A loop tryptophan stood out at a binding site rich in aromatic side chains. It belonged to the target, a DUF4440 domain-containing protein from Sorangium cellulosum, and the binder was a nanobody. All structures and outcomes were computed rather than measured, with each change in binding judged by how a prediction model rated the variant's interface.

Target sequence: MAPRTSMTDEHPAFGQAIRDVMERRARALVTRDLAELALLLADDFSYVNSQGTLWGKAEYLTAVDGGALRWSAQTAEEVGVRGYGDLAVVTCVVRDEGTWHGEPFSARFRSTQVYARREGVWRYIAGQSTGLDQG

Starting nanobody, numbered sequentially along the chain: QVQLVETGGGLVQAGGSLRLSCATSGFTVSKYVSGWYRQAPGKERELVASITPSGKIKYADSVKGRFTISRDNAKNTISLEMNSLKPDDTAVYYCNIEGPPLLGFNNWGQGTQVTVSS

Here is the predicted structure of the unmutated complex.
């Protein structure tokens, strides 16, 4: 009787790889490490903010570089990761803390994030956030 | 749910005064840059006055010395006292709460009409 190929498990190590990317991205925002942030974002990265405005990679990086928004922390809670081969979908609650033009700022968002593995490397390719009750 | 509601608009003669109020709910107004904008027919919406969490205030040049912005943290409101009104002040006035554009935390009220007659 010939050997049978086993079914591929849907829970590979990508979950930890995705969480690692998320943690590196949060740290890069806090330290303003633009080179690291640029490596973690795909070249075709897009982000839709809580008002529906679409940001490309270059605009996103320029906004971070500009320094008007400074993160002291970005944390993720309620993190769920679902894998689909070379794609992963993350749902979470993101808390951003820091300053906006030197004034304290804090906000929470419901976020969906998509990650893609290309040439063995996971990168953030698309995200969208909806504002949560701030009060 | 975030809400901003403007009141206090109306018709007033040149030289008169009005006080606009913006009731806010769903957030703590003192944590954000907040302010008043206006839009006259055929013109772009323009900043009138803003106040930061630390209390730093800015005014458009056209209203300096005549308009006063204030914030009441206990009532979660922002106000605009308008004195020495001119026909050129005629516009719809909007309350606005602004955070970082990258994050998209930017909310507007419905507007209140101010009409200044000669």
């Amino acid at each position: 009787m010939a050997p049978r190929t086993s079914m591929t498990d849907e829970h590979p190590a990508f979950g930890q790889a995705i969480r690692d990317v998320m943690e590196r991205r949060a740290r890069a925002l806090v330290t303003r490490d633009l080179a690291e942030l640029a490596l973690l974002l795909a070249d075709d990265f897009s982000y839709v903010n809580s008002q529906g405005t679409l940001w490309g990679k270059a605009e996103y990086l320029t906004a971070v570089d500009g320094g008007a928004l400074r993160w002291s922390a970005q944390t993720a809670e309620e993190v769920g990761v679902r894998g689909y081969g070379d794609l992963a979908v993350v749902t979470c609650v993101v808390r951003d803390e820091g300053t906006w033009h030197g004034e304290p700022f804090s906000a929470r968002f419901r976020s969906t994030q998509v990650y893609a593995r290309r040439e063995g490397v996971w990168r953030y390719i698309a995200g969208q956030s909806t504002g949560l009750d701030q009060g | 749910q975030v809400q901003l509601v403007e009141t206090g608009g109306g018709l007033v003669q040149a030289g008169g005064s009005l006080r606009l109020s913006c009731a806010t709910s769903g957030f703590t107004v003192s944590k954000y840059v907040s302010g008043w904008y206006r839009q006259a027919p055929g013109k772009e919406r323009e900043l009138v006055a803003s106040i930061t969490p630390s209390g730093k205030i800015k005014y458009a040049d056209s209203v300096k010395g005549r308009f006063t912005i204030s914030r009441d943290n206990a009532k979660n409101t922002i106000s605009l006292e308008m004195n020495s009104l001119k026909p050129d002040d005629t516009a719809v006035y909007y309350c606005n709460i602004e955070g970082p554009p990258l994050l998209g935390f930017n909310n507007w009220g419905q507007g209140t009409q101010v009409t200044v007659s000669s």

Most of the starting interface came from the binder's CDR3 loop. Its Pro100 and Pro101 lay against that tryptophan, target Trp100, while its Leu102 and Leu103 met neighboring, mostly nonpolar side chains. The loop's backbone hydrogen-bonded to target Asn49, Ser50 and Gln51, and CDR2 engaged target Glu103.

The first variant combined the binder swaps P100T, L102Y and N107V, and it scored far below the start. Binder Pro100 had rested on target Leu69, Trp100 and Phe105, and binder Leu102 on target Trp55, Tyr60 and Ala63, whereas binder Asn107 had only grazed target Gln51. The variant could not be placed confidently, so its new contacts were unknown.

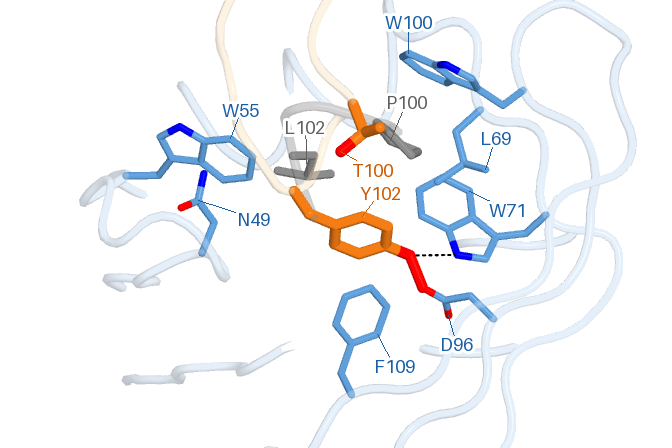
L102Y and P100T are shown with old side chains in gray, new ones in orange, and target residues including Trp55, Leu69 and Trp100 in blue. Each close-up shows one of several predicted models, with close polar atoms joined by dashes; only those that persist from model to model count as bonds in the text.

F27L with L102W was computed to be unfavorable. Binder Phe27, in CDR1, had scarcely reached target Gln134, while binder Leu102 had been well packed. Tryptophan may have been too bulky beside target Trp55 and Tyr60, but no reliable pose emerged, and the swaps were not separated.

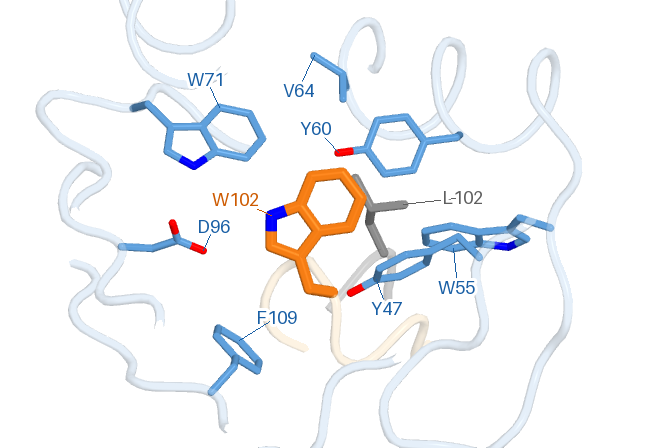
L102W is shown among target Tyr47, Trp55, Tyr60 and Trp71.

A variant carrying Y32M, P101L and L102D scored below the start. Binder Tyr32 had leaned on target Phe105, and binder Pro101 had touched target Trp100 while its backbone bonded to target Asn49. The new arrangement was uncertain. Losing proline's rigidity or putting a charge in Leu102's nonpolar surroundings could each have been costly.

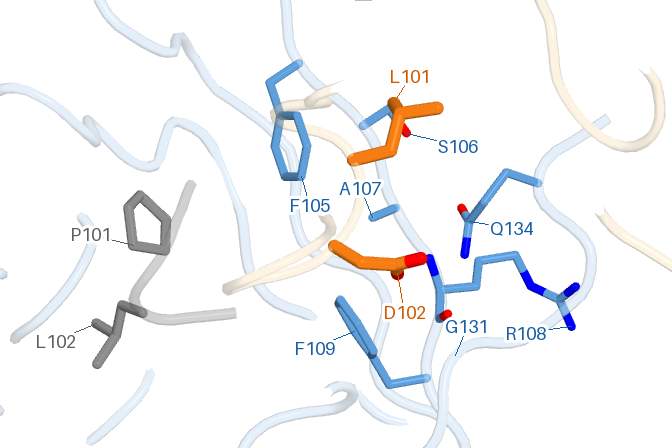
L102D and P101L are overlaid on the earlier design's pose, with target Phe105, Ala107 and Phe109.

The single swap G104Q was computed to be unfavorable. Binder Gly104 had hydrogen-bonded through its backbone to target Gln51, and with glutamine the complex had no dependable geometry. Glycine fits tight spaces and adopts backbone angles that other residues resist, and CDR3 may have needed either property here.

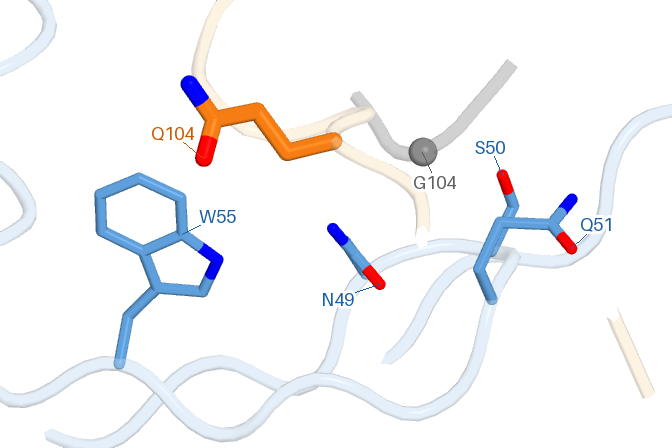
G104Q is shown beside target Asn49, Ser50, Gln51 and Trp55.

With P100G alone, the nanobody scored far below the start. The swap removed the ring that had contacted target Leu69, Trp100 and Phe105, and the binder's position became uncertain. Proline probably supplied both a compact nonpolar surface and a restraint on the loop's shape.

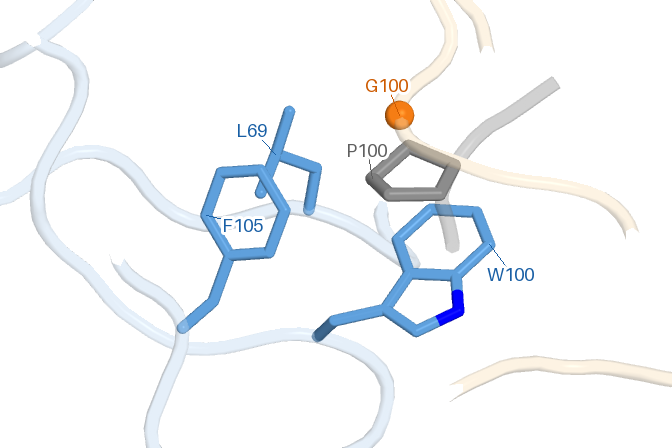
P100G is shown with target Leu69, Trp100 and Phe105.

Together, P100E, L102I and G104A were computed to be strongly unfavorable. No new contacts could be trusted. Replacing binder Pro100 or Gly104 had already been costly in isolation, so the result said little about how isoleucine suited the surface around target Tyr60.

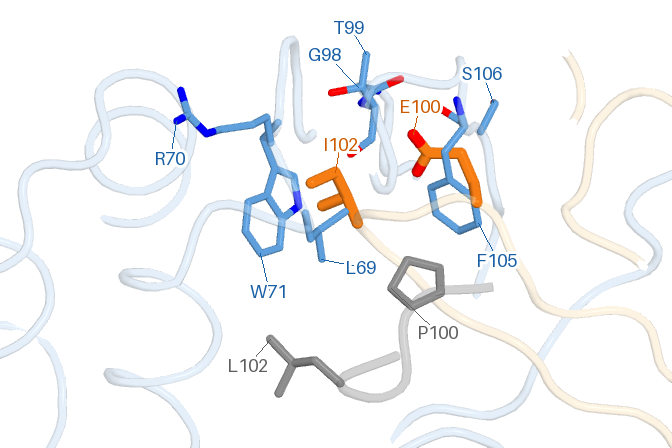
L102I and P100E are overlaid on the earlier design's pose, with target Leu69, Trp71 and Phe105.

The L103A variant scored far below the start. Binder Leu103 had packed against target Leu69, Asp96, Phe105 and Phe109, with its backbone bonded to target Ser50. Alanine could in principle make the same backbone bonds, yet no convincing pose formed, which suggested that a larger side chain was needed to seat the loop.

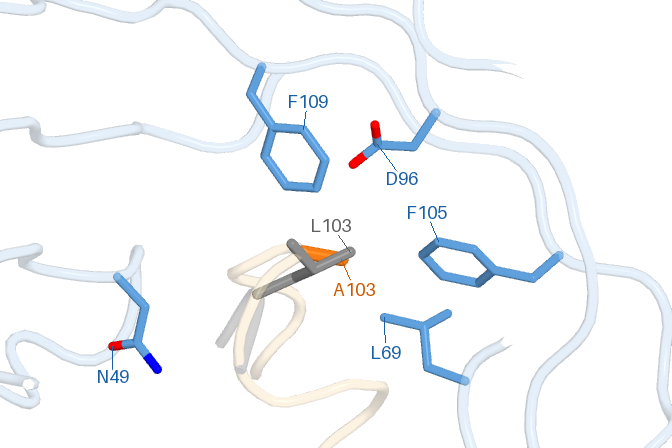
L103A is shown among target Leu69, Asp96, Phe105 and Phe109.

Combining P53Y, P100L and N106Y gave a variant that scored below the start. In CDR2, Pro53 had touched target Glu103, and in CDR3, the Asn106 backbone had bonded to target Gln51. Leucine kept binder position 100 nonpolar but lacked proline's constraint. With the pose unresolved, no single swap could be blamed.

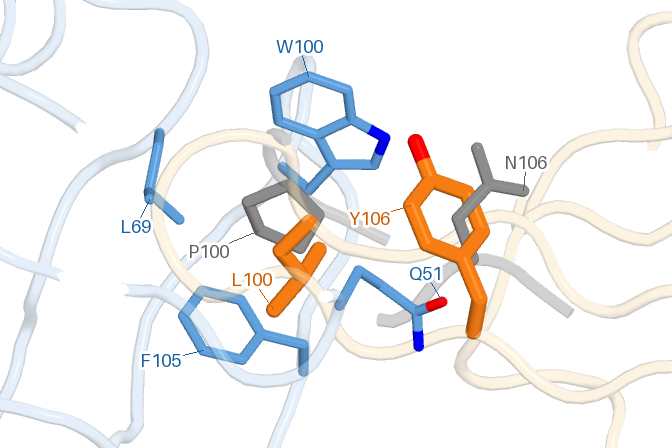
P100L and N106Y are shown with target Gln51, Leu69, Trp100 and Phe105.

G104E was computed to be unfavorable. The prediction was too uncertain to show whether the backbone bond to target Gln51 survived. Because neutral glutamine had also scored lower here, the loss of glycine seemed a likelier cause than the added charge.

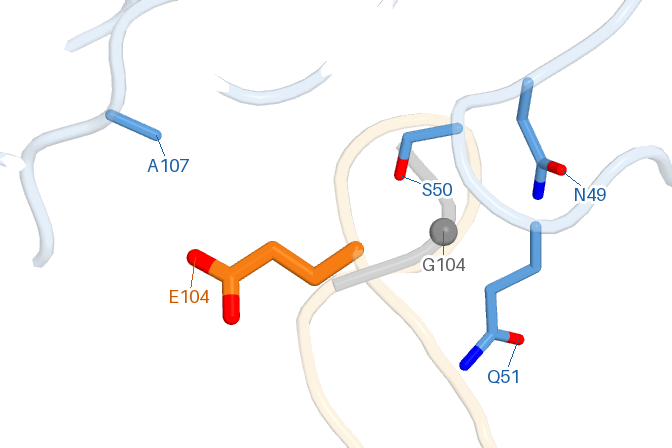
G104E is shown beside target Asn49, Ser50, Gln51 and Ala107.

The pair G26N and G104L scored below the start. Binder Gly26 had merely brushed target Asp133, Gln134 and Gly135, and the variant had no well-defined placement. The result was consistent with binder position 104 disfavoring nonpolar side chains too, although the CDR1 swap may have contributed.

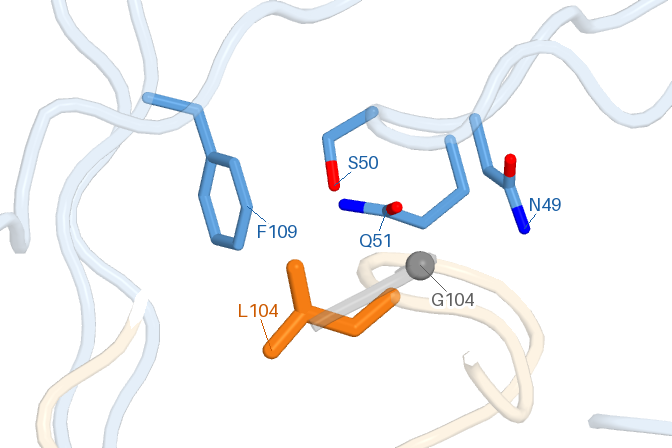
G104L is shown beside target Asn49, Ser50, Gln51 and Phe109.

Y32F scored above the start and became the best design so far. Removing the hydroxyl left this CDR1 residue, previously against target Phe105, without a consistent partner. Elsewhere, binder Val33 gained packing against target His101, and binder Glu98 gained a backbone hydrogen bond to target Trp100. Binder Thr52 let go of target Glu103, while binder Ser54 exchanged a hydrogen bond to that glutamate for packing. The predicted benefit therefore seemed indirect, perhaps from a resettling of the loops.

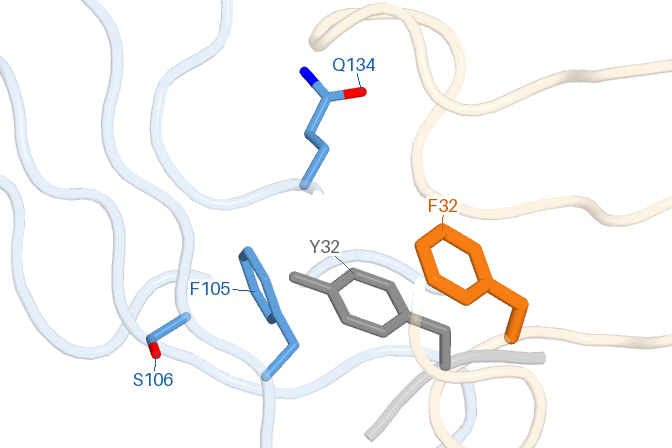
Y32F is shown with target Phe105, Ser106 and Gln134.

Added to the Y32F design, G99L and G104L were computed to be strongly unfavorable. Binder Gly99 had lain at the edge of target Trp100, and in this background the binder's Gly104 backbone had bonded to target Ser50. The leucines may have crowded or distorted CDR3, though no credible pose was available to confirm it.

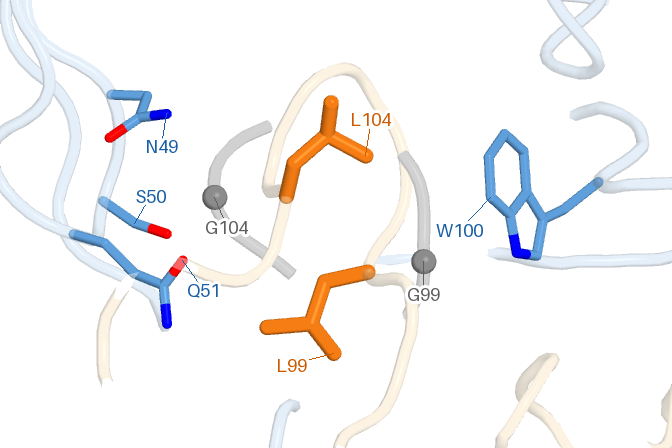
G104L and G99L are overlaid on the earlier design's pose, with target Ser50, Gln51 and Trp100.

S54G with L102I scored above the Y32F design, and both swaps were carried forward. Glycine at binder position 54 gave up most of serine's contact with target Glu103. Binder Ile102 kept the packing that leucine had made in this background against target Tyr60, Ala63 and Trp71, but lost target Trp55. These contacts did not explain the improvement.

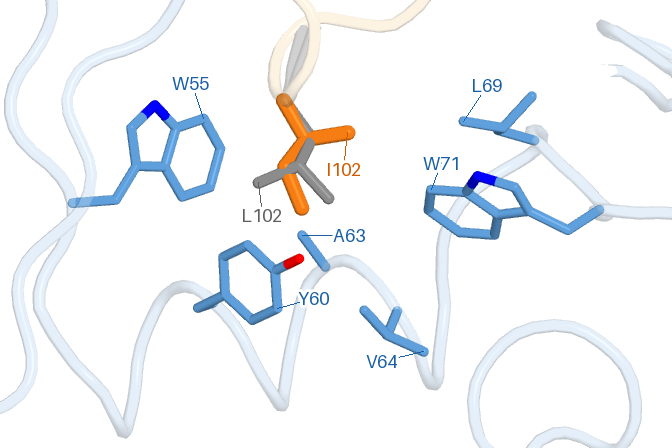
L102I is shown among target Trp55, Tyr60, Ala63 and Trp71.

A variant with P100I and I102K scored far below the best design so far. Binder Ile100 retained target Trp100 and Phe105 but exchanged target Leu69 for Phe109. Binder Lys102 left the patch around target Tyr60 to lie against target Tyr47 and Phe109, forming a salt bridge with target Asp96 and backbone bonds with target Ser50. The pose shifted, and CDR2 gained hydrogen bonds to target Glu103, but binder Glu98 and Leu103 lost their backbone bonds to target Trp100 and Ser50, respectively. The new polar contacts apparently did not repay the disturbance of CDR3.

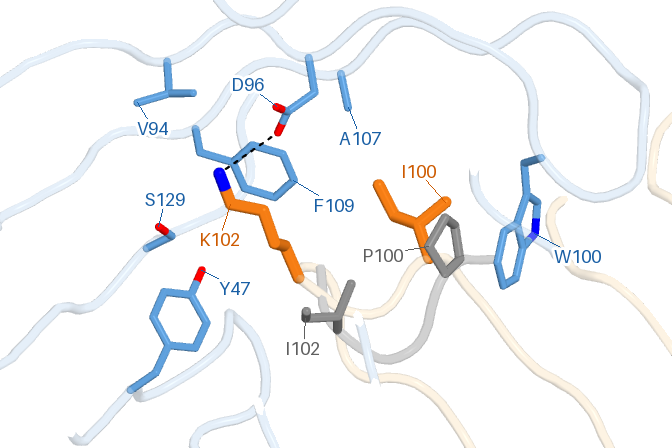
I102K and P100I are shown with target Tyr47, Asp96, Trp100 and Phe109.

T52L, E98I and L103F were jointly computed to be favorable, and this variant became the best design so far. Binder Leu52 lay against target His101, as threonine had. Binder Ile98 kept the backbone bond to target Trp100 but not glutamate's packing there. Binder Phe103 preserved leucine's contacts with target Ser50, Leu69, Asp96 and Phe109 and also reached target Trp71 and Phe105, although binder Gly104 lost its bond to target Ser50. Fuller occupation of an aromatic pocket was a plausible explanation, but none of the swaps was tested alone.

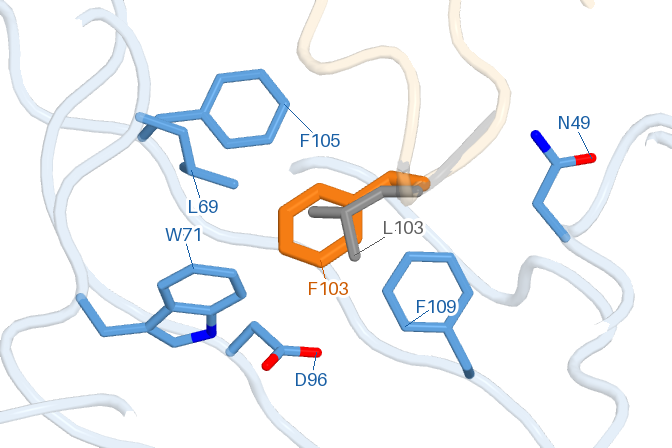
L103F is shown among target Leu69, Trp71, Asp96, Phe105 and Phe109.

The combination of G54K, I98L and I102Y scored below the best design so far. Binder Lys54 reached target Gly102, and binder Leu98 added packing to its backbone bond with target Trp100. Binder Tyr102 kept target Tyr60 and Trp71 and gained target Tyr47 and Trp55, but lost target Ala63. The ring may have fitted less comfortably than isoleucine, though the contacts alone did not account for the decline.

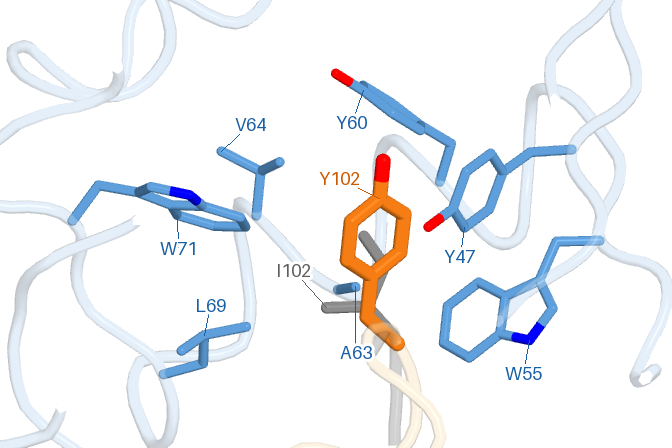
I102Y is shown among target Tyr47, Trp55, Tyr60, Ala63 and Trp71.

On its own, L52G was computed to be unfavorable. Binder Leu52 had rested against target His101, whereas glycine made no lasting contact. A side chain here probably helped by covering the histidine ring, as both threonine and leucine had done.

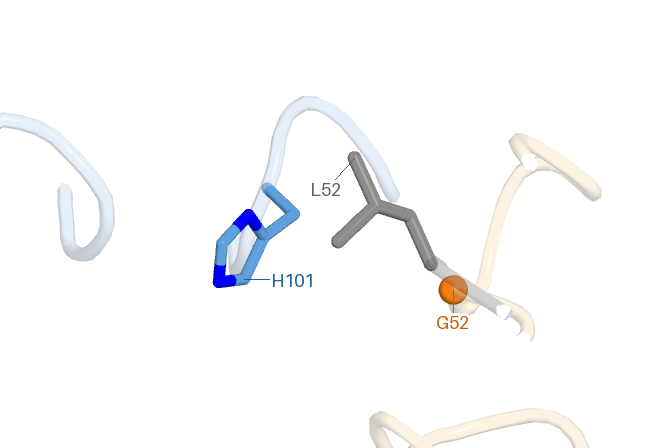
L52G is shown beside target His101.

The best design overall carried Y32F, T52L, S54G, E98I, L102I and L103F. It scored far above the start, and its interface was predicted with confidence.

Final sequence: QVQLVETGGGLVQAGGSLRLSCATSGFTVSKFVSGWYRQAPGKERELVASILPGGKIKYADSVKGRFTISRDNAKNTISLEMNSLKPDDTAVYYCNIIGPPIFGFNNWGQGTQVTVSS

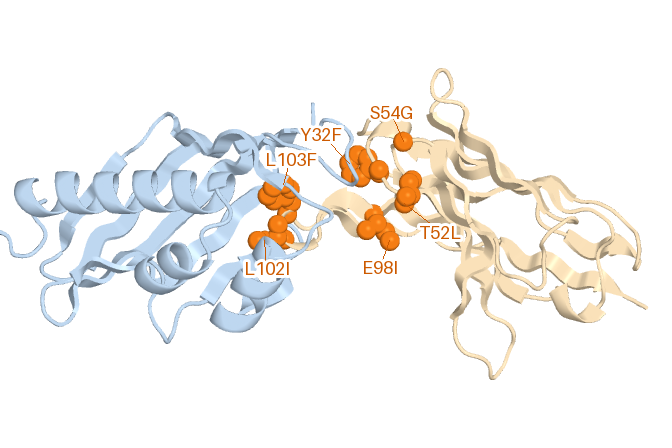
The whole final complex is shown with the target in pale blue, the binder in pale orange, and side chains that differ from the start as orange spheres.

Against this target, the predictions favored an interface carried by binder positions 100 to 104, with nonpolar side chains on the aromatic surface and a backbone bonded to target Asn49, Ser50 and Gln51. Binder position 100 was best as proline against target Trp100, with binder Pro101 retained beside it. Position 102 suited a medium aliphatic residue such as isoleucine near target Tyr60, Ala63 and Trp71. Position 103 called for a large hydrophobic side chain, phenylalanine in the best design, and position 104 for glycine. Outside CDR3, the predictions preferred phenylalanine to tyrosine at binder position 32, and a side chain at 52 able to cover target His101. They disfavored replacing binder Pro100 or Gly104 and trimming positions 52 or 103. Variants with charged or aromatic residues at binder position 102 also scored lower, though each carried other swaps as well.